The target is a DNA primase/polymerase bifunctional N-terminal domain-containing protein from Nocardia.

Target sequence: MHPTRSSEVPVFESCCSPHESAHLLRARYGLPVELFADRLYLTTGHDMEAIVVPSGLSEQVRARLAHLPQATPAIVDPRNRYCTFLTAPTNPYHTVPQPIQHELGFQGVTVPQPGTRVMLPRSDDQFGWHWAYEPTPGRLRLPQRSLVLAAIRLSIYEGADVIPA

Starting minibinder: NSSSSSSSSLSSKERKKILKLIDKVFKKYERVFRSGSASDKKIERLSELLFLIAEAFGENDFNQVLKLIRQFNKEAN

Backbone model:
């Protein structure tokens, strides 16, 4: 008989592994989670897109979107520098051209290209990425990109009105 | 940088009133979404109207903002 972990009191060590976290996110939210080197992420392009917003702007964006019953899923990085909103794939009708991309870029807003990894929170790592808004349980239903962009642009314009000259 | 009042003829207070009208449009979007009676196409269209409203607001085209809000309300019914 060899010494087992029971010779030491287990400290809440085994509630979720990275594999279990990936499974739970897939099952509960329908997220197409990928697991690599114990990190959970989504890849943009096919099932979803993302918009990355600097933390200074993101509070206004979140407030404007919080009226929706299915608040836009949003993830904050460990250093609280930016907030990543998850959106449905691009609507081909209203992909807005370069002038809007320029406007967003001046404000530090990024729309990652397809194939970009978006890191996901792990339930066992409260100091890592975390949800500002968790997805609604059930089938994945993400907001339209145009809705989120509208909220972002209005927050930019509201901020420009109040920013000292 | 000094002619801001002449370009829009609207005060900062008037801009905030227009923003509040736009925020009411976001709330109406929520109510239409919650009703469960709107098709996915209608929801997409309403999202596109909000995008156009934000664009017009950024261009200081407040007559266009109000026109698009009326269009949104008409289509949301």
């Amino acid at each position: 008989m060899h010494p087992t972990r029971s010779s030491e009191v287990p400290v809440f060590e085994s509630c979720c592994s990275p594999h279990e976290s990936a499974h739970l996110l897939r099952a509960r939210y329908g997220l197409p989670v990928e697991l690599f080197a114990d990190r959970l992420y989504l890849t943009t392009g096919h099932d979803m897109e993302a918009i990355v917003v600097p933390s200074g702007l993101s509070e206004q964006v979140r407030a404007r979107l919080a009226h929706l019953p299915q608040a836009t899923p949003a993830i904050v990085d460990p250093r609280n520098r930016y907030c990543t909103f998850l959106t449905a794939p691009t609507n081909p009708y209203h992909t807005v051209p370069q002038p809007i991309q320029h406007e967003l870029g001046f404000q530090g807003v990024t729309v990652p290209q397809p194939g970009t990894r978006v890191m996901l929170p792990r339930s066992d790592d409260q100091f890592g990425w975390h949800w500002a808004y968790e997805p609604t349980p059930g089938r994945l239903r993400l907001p339209q990109r145009s809705l989120v962009l509208a909220a972002i642009r209005l927050s930019i314009y509201e901020g420009a009105d109040v920013i000292p000259a | 940088n000094s002619s801001s009042s002449s370009s829009s003829s609207l005060s900062s207070k008037e801009r905030k009133k227009i923003l509040k009208l736009i925020d009411k449009v976001f709330k109406k979007y929520e109510r239409v979404f919650r009703s469960g009676s709107a098709s996915d196409k209608k929801i997409e269209r309403l999202s596109e109207l909000l995008f156009l409203i934000a664009e017009a607001f950024g261009e200081n085209d407040f007559n266009q903002v109000l026109k698009l809000i009326r269009q949104f309300n008409k289509e949301a019914n």

Every structure and binding effect described here is computed, not measured.

The first mutant combines Glu30Ile, in the binder's second helix, with Glu44Gln and Ala54Ser in its third. Glu30 rests against the target's His67, Leu68 and Pro69, Glu44 grazes Asn91 and Gln144, and Ala54 meets Ala150 and Leu154. The modelled interaction gets much weaker. Ile30 keeps only Leu68, Gln44 leans on Gln144, and Ser54 retains its neighbors. Reduced loop contact and a hydroxyl against a nonpolar patch may both contribute.

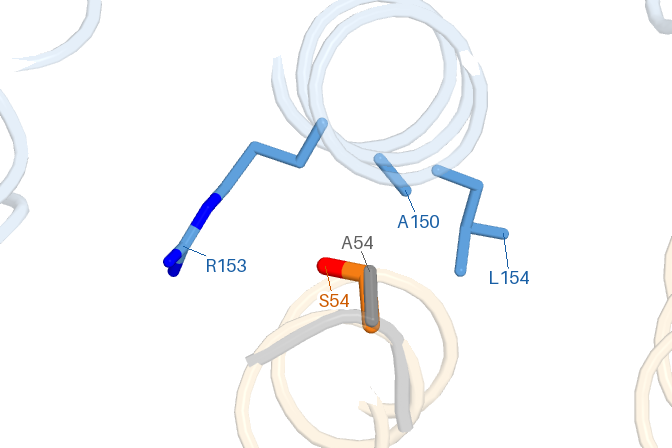
Ala54Ser near Ala150, Arg153 and Leu154, with the old side chain gray, the new one orange and target residues blue. Here and below, any dashes link polar atoms that lie close in one sampled model; the description keeps to bonds found in a majority of the models.

Next come Ser12Thr, Glu55Lys and Gly58Pro. Ser12 hydrogen-bonds to the target's Asp161, while Glu55 and Gly58 brush Arg153 and Tyr157, respectively. This mutant ranks far lower. Thr12 loses the hydrogen bond, Lys55 reaches Ile100, and Pro58 meets Tyr157, which the binder's Phe57 no longer contacts. Proline may distort the helix.

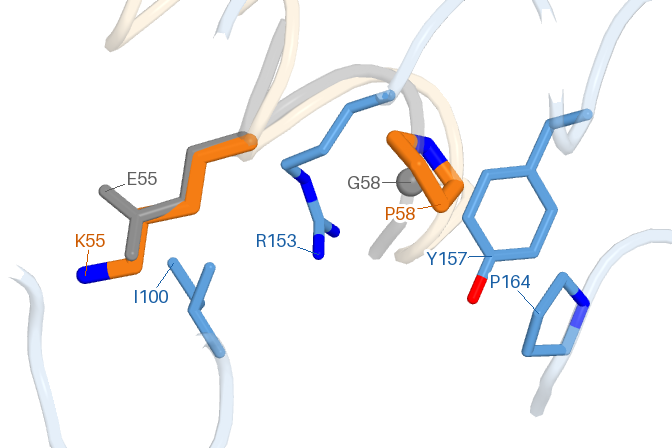
Gly58Pro and Glu55Lys with the target's Ile100, Arg153 and Tyr157.

Phe26Met, Ser47Asp and Phe51Asp follow. Phe26 nestles among the target's Arg64, Leu65, Leu147, Ala150, Ala151 and Leu154. Ser47 touches Gln144, and Phe51 covers Ile100, Ser146, Leu149 and Arg153. The combination is computed to be unfavorable. The binder docks differently, with Met26 on Leu68, Asp47 just reaching Pro69 and Asp51 hydrogen-bonded to Gln144. Losing both aromatic rings probably removes the original pose's hydrophobic anchors.

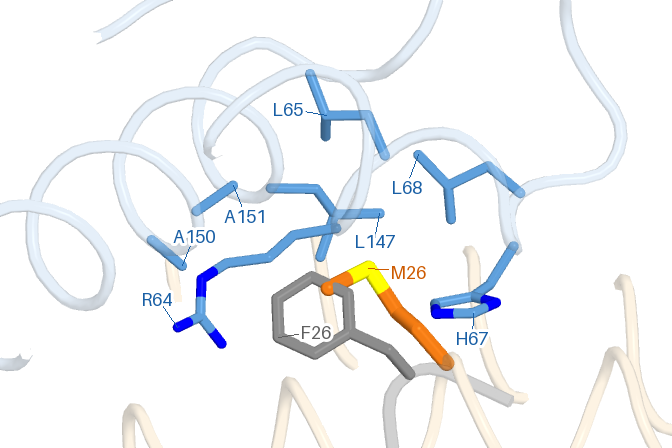
Phe26Met amid target residues including Leu65, Leu68 and Leu147.

The fourth mutant carries Asp23Glu and Phe57Tyr. Asp23 forms a salt bridge with the target's Arg64, and Phe57 lies against Leu154 and Tyr157. The pair is predicted to be highly damaging. Glu23 hardly reaches Arg64, Tyr57 keeps only Tyr157, and the binder's Arg15 loses its hydrogen bond to that residue's backbone. These losses may explain the drop, though neither substitution is isolated.

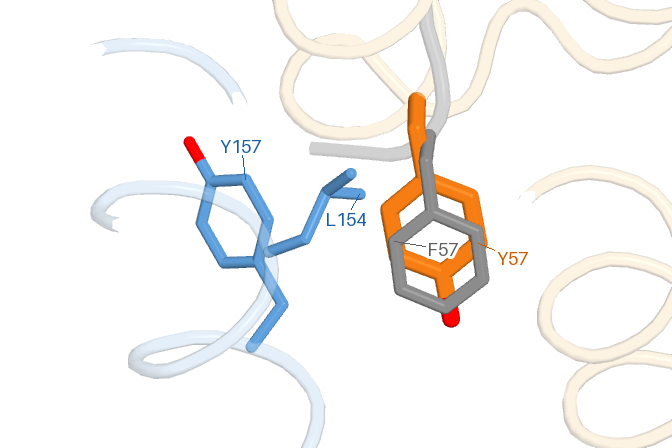
Phe57Tyr beside the target's Leu154 and Tyr157.

Phe26Lys, Leu50Val and Glu55Ile are tried together. Phe26 occupies its largely hydrophobic pocket, Leu50 skims the target's Leu147 and Ala150, and Glu55 grazes Arg153. The mutant falls far below the incumbent, still the starting design. No reliable docking emerges, but burying a lysine's charge among leucines and alanines is a plausible cost.

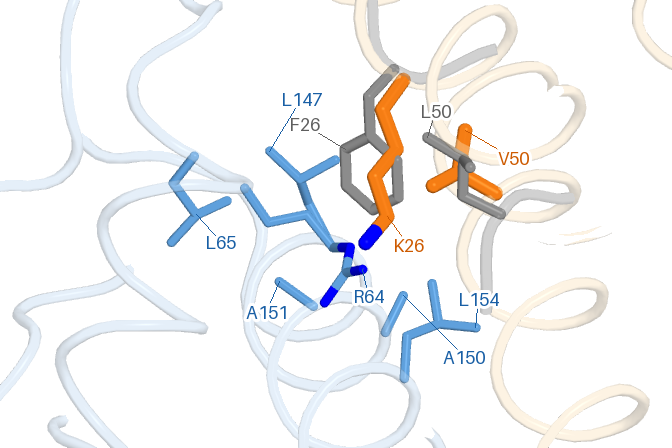
Phe26Lys and Leu50Val overlaid on the earlier pose, near the target's Leu65, Leu147 and Ala150.

The sixth mutant joins Asp23Glu, Glu44Gly and Ser47Asp. Asp23 pairs with the target's Arg64, Glu44 is at the fringe of Asn91 and Gln144, and Ser47 contacts Gln144. The modelled interaction gets stronger, and all three pass into the new incumbent. Glu23 rests on His67 with a backbone hydrogen bond, while Asp47 meets His94 and hydrogen-bonds to Ser146. Gly44 may make room near the loop from Asn91 to His94. Both Glu23 and Asp47 appeared in lower-ranking mutants, so context seems to matter.

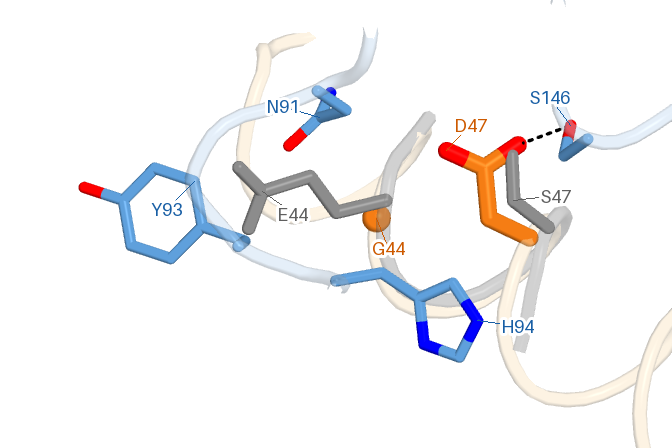
Ser47Asp and Glu44Gly by the target's Asn91, Tyr93, His94 and Ser146, with the old binder overlaid on the new pose.

Phe51Asp now comes with Glu55Thr. In the incumbent, Phe51 sits against the target's His94, Pro97, Ile100 and Arg153, with a backbone hydrogen bond to the last, while Glu55 only brushes Arg153. The result is computed to be strongly unfavorable. The binder shifts, Asp51 hydrogen-bonds to Ser146, and Thr55 grazes the same serine. The binder's Phe26 also leaves Leu154. A small carboxylate probably cannot replace the ring's broad packing surface.

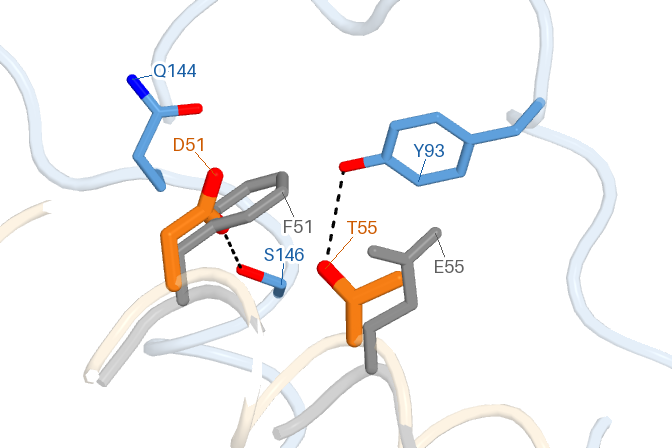
Phe51Asp and Glu55Thr near the target's Tyr93, Gln144 and Ser146, with the old binder overlaid on the new pose.

Tyr29Leu and Arg34Glu both alter the second helix. Tyr29 contacts the target's Gln144 and Leu147 and hydrogen-bonds to Ser146, while Arg34 is in faint contact with Pro69. This pair is predicted to be advantageous and is carried forward into the incumbent. Leu29 keeps Leu147, and Glu34 hydrogen-bonds to Gln70. Elsewhere, the binder's Arg15 gains a salt bridge to Glu158, Asp40 meets Pro92, and Leu50 settles on Ala150. The new polar contact, the slimmer side chain, or both may improve the seating.

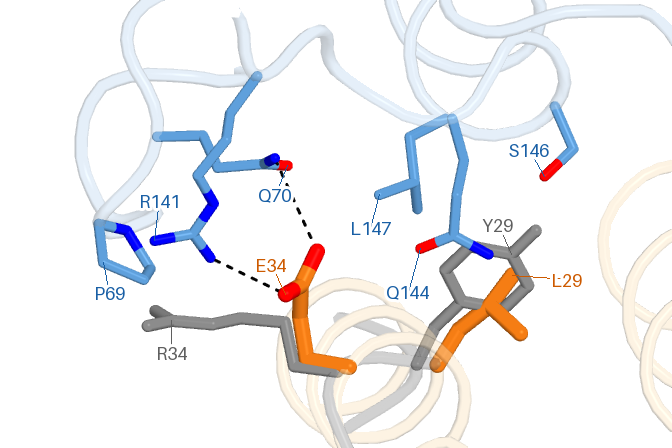
Tyr29Leu and Arg34Glu with the target's Pro69, Gln70, Gln144, Ser146 and Leu147.

The ninth mutant introduces Ala54Val, Glu55Thr and Phe57Tyr. Ala54 and Glu55 lie loosely by the target's Arg153 and Tyr157, Ala54 also skimming Leu154, and Phe57 covers Leu154, Tyr157 and Glu158. The ranking is essentially unchanged, so the incumbent stays. Val54 fits against Ala150, Arg153, Leu154 and Tyr157, Thr55 hydrogen-bonds to Arg153, and Tyr57 trades its Tyr157 contact for a hydrogen bond to Glu158. Evidently Thr55 and Tyr57 can be accommodated, but the added contacts bring no net predicted gain.

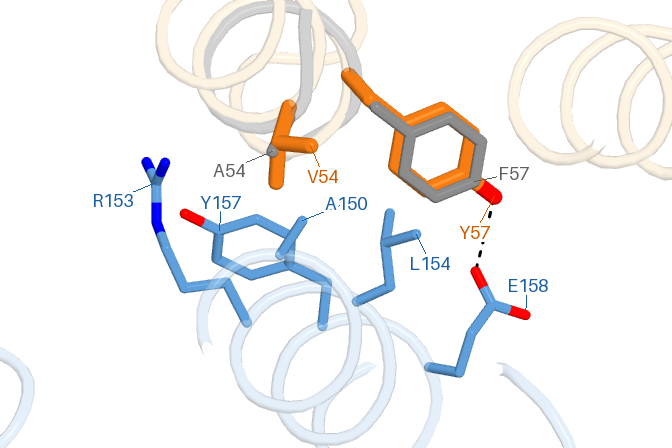
Phe57Tyr and Ala54Val along the target's Ala150, Arg153, Leu154, Tyr157 and Glu158.

Leu29Ser, Asp40Ser and Glu48Asn come next. Leu29 touches the target's Leu147. Asp40 rests on Pro92 and Tyr93 with a backbone hydrogen bond to Asn91, and Glu48 grazes His94. The set is predicted to be tolerated, ranking about level, and is not kept. Ser29 hydrogen-bonds to Gln144, Ser40 gives up only Pro92, and Asn48 remains peripheral. A new polar contact may offset the lost packing.

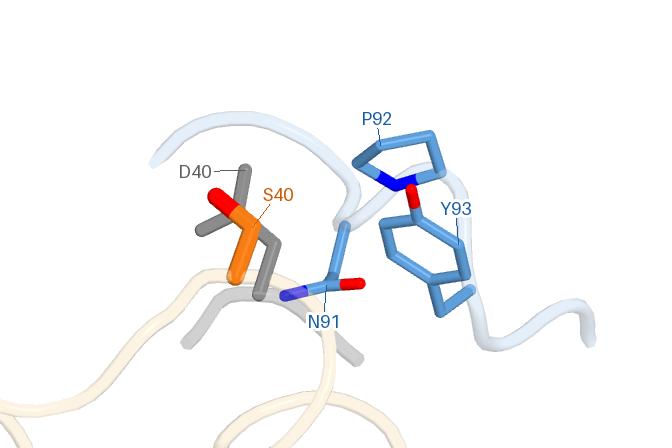
Asp40Ser beside the target's Asn91, Pro92 and Tyr93.

Another mutant pairs Phe33Met with Phe57Arg. Phe33 leans on the target's Gln144, and Phe57 on Leu154, Tyr157 and Glu158. It ranks much lower, and its placement on the target is uncertain. Arginine could in principle pair with Glu158, but may be a poor cover for Leu154. Losing the ring at 33 could matter too.

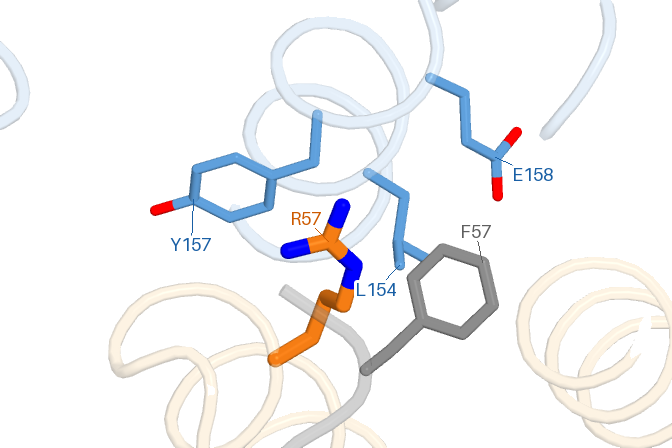
Phe57Arg with the target's Leu154, Tyr157 and Glu158.

Glu34Ser and Glu55Leu replace two glutamates. Glu34 hydrogen-bonds to the target's Gln70, while Glu55 scarcely reaches Arg153 and Tyr157. The modelled interaction becomes far weaker, with no dependable pose. Serine may be too short to reach Gln70, and leucine may suit the interface's edge poorly, but the earlier contacts hardly explain so large a drop.

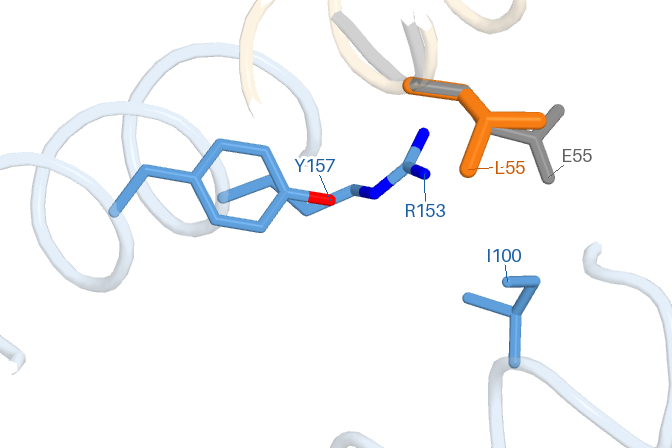
Glu55Leu overlaid on the earlier pose, near the target's Ile100, Arg153 and Tyr157.

With Phe51Tyr and Phe57Ser, the changes are in the third helix. Phe51 sits by the target's His94, Pro97, Ile100 and Arg153, and Phe57 spans Leu154, Tyr157 and Glu158. Together they are predicted to be severely damaging. The binder cannot be placed with confidence. Serine probably leaves Phe57's patch uncovered, and the extra hydroxyl at 51 may crowd its site.

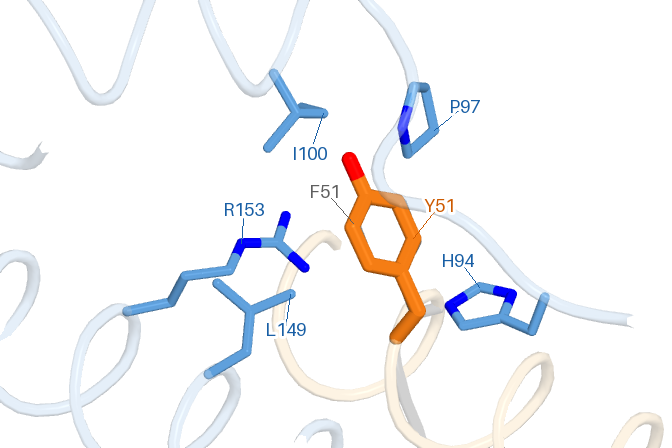
Phe51Tyr overlaid on the earlier pose, among the target's His94, Pro97, Ile100 and Arg153.

The fourteenth mutant has Phe26His and Asp47Glu. Phe26 is enclosed by the target's Leu65, His67, Leu147, Ala150, Ala151 and Leu154. Asp47 contacts His94 and hydrogen-bonds to Ser146. Computation finds the pair highly unfavorable. His26 retains only His67 and Leu147, whereas Glu47 keeps its partners and adds a hydrogen bond to Asn91. The likelier cause is a smaller, polar ring underfilling the hydrophobic pocket.

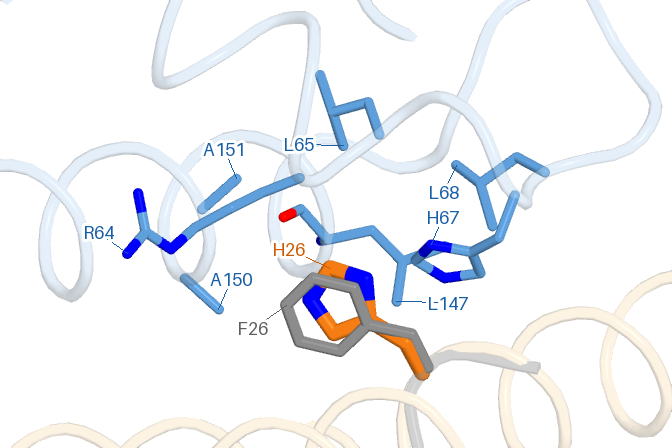
Phe26His among target residues including Leu65, His67, Leu147 and Ala150.

Leu29Phe, Ser35Ala and Asp47Ser form the next combination. Leu29 meets the target's Leu147, Ser35 has no consistent partner, and Asp47 engages His94 and Ser146. This mutant ranks far beneath the incumbent. Phe29 adds Gln144, Ala35 gains no partner, and Ser47 keeps the Ser146 hydrogen bond but loses His94. The binder's Phe26 slips off Leu65, and Asp40 off Asn91 and Pro92. Bulk at 29 or a looser hold at 47 may unseat the helices.

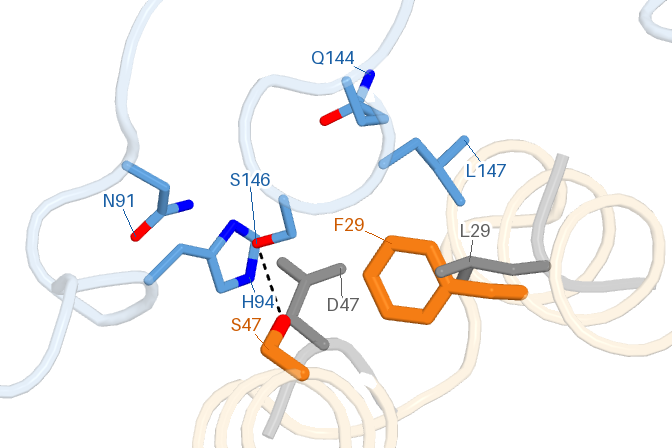
Asp47Ser and Leu29Phe near the target's His94, Gln144, Ser146 and Leu147.

The best design is therefore the eighth mutant, carrying Asp23Glu, Tyr29Leu, Arg34Glu, Glu44Gly and Ser47Asp. It ranks far above the start and has a confidently predicted interface.

Final sequence: NSSSSSSSSLSSKERKKILKLIEKVFKKLERVFESGSASDKKIGRLDELLFLIAEAFGENDFNQVLKLIRQFNKEAN

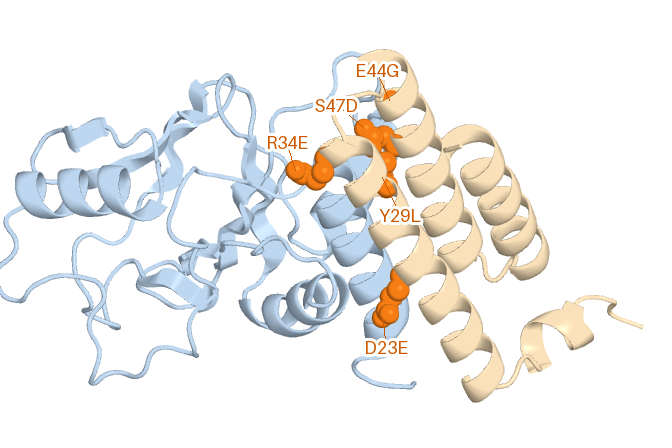
The final complex, with the target pale blue, the binder pale orange and side chains changed from the start as orange spheres.

The predictions favor an aromatic core against this target, though every substitution was tested in company. The binder's Phe26 fills the pocket between Leu65 and the helix bearing Leu147, Ala150 and Leu154. Phe51 covers Pro97, Ile100 and Arg153, and position 57 takes phenylalanine, or in some contexts tyrosine, over Leu154. The binder's Leu19, Ile22 and Leu50 extend this hydrophobic surface, while position 29 does best with something smaller than a ring.

Around that core, the models favor polar partners: the binder's Glu23 for the target's His67, Glu34 for Gln70, Asp47 for His94 and Ser146, and Arg15 for Glu158, with glycine at 44 beside the Asn91 loop. They argue against replacing Phe26 or Phe51, placing serine or arginine at 57, and introducing proline at 58. Extra hydrogen bonds at the edge are not expected to make up for an underfilled core.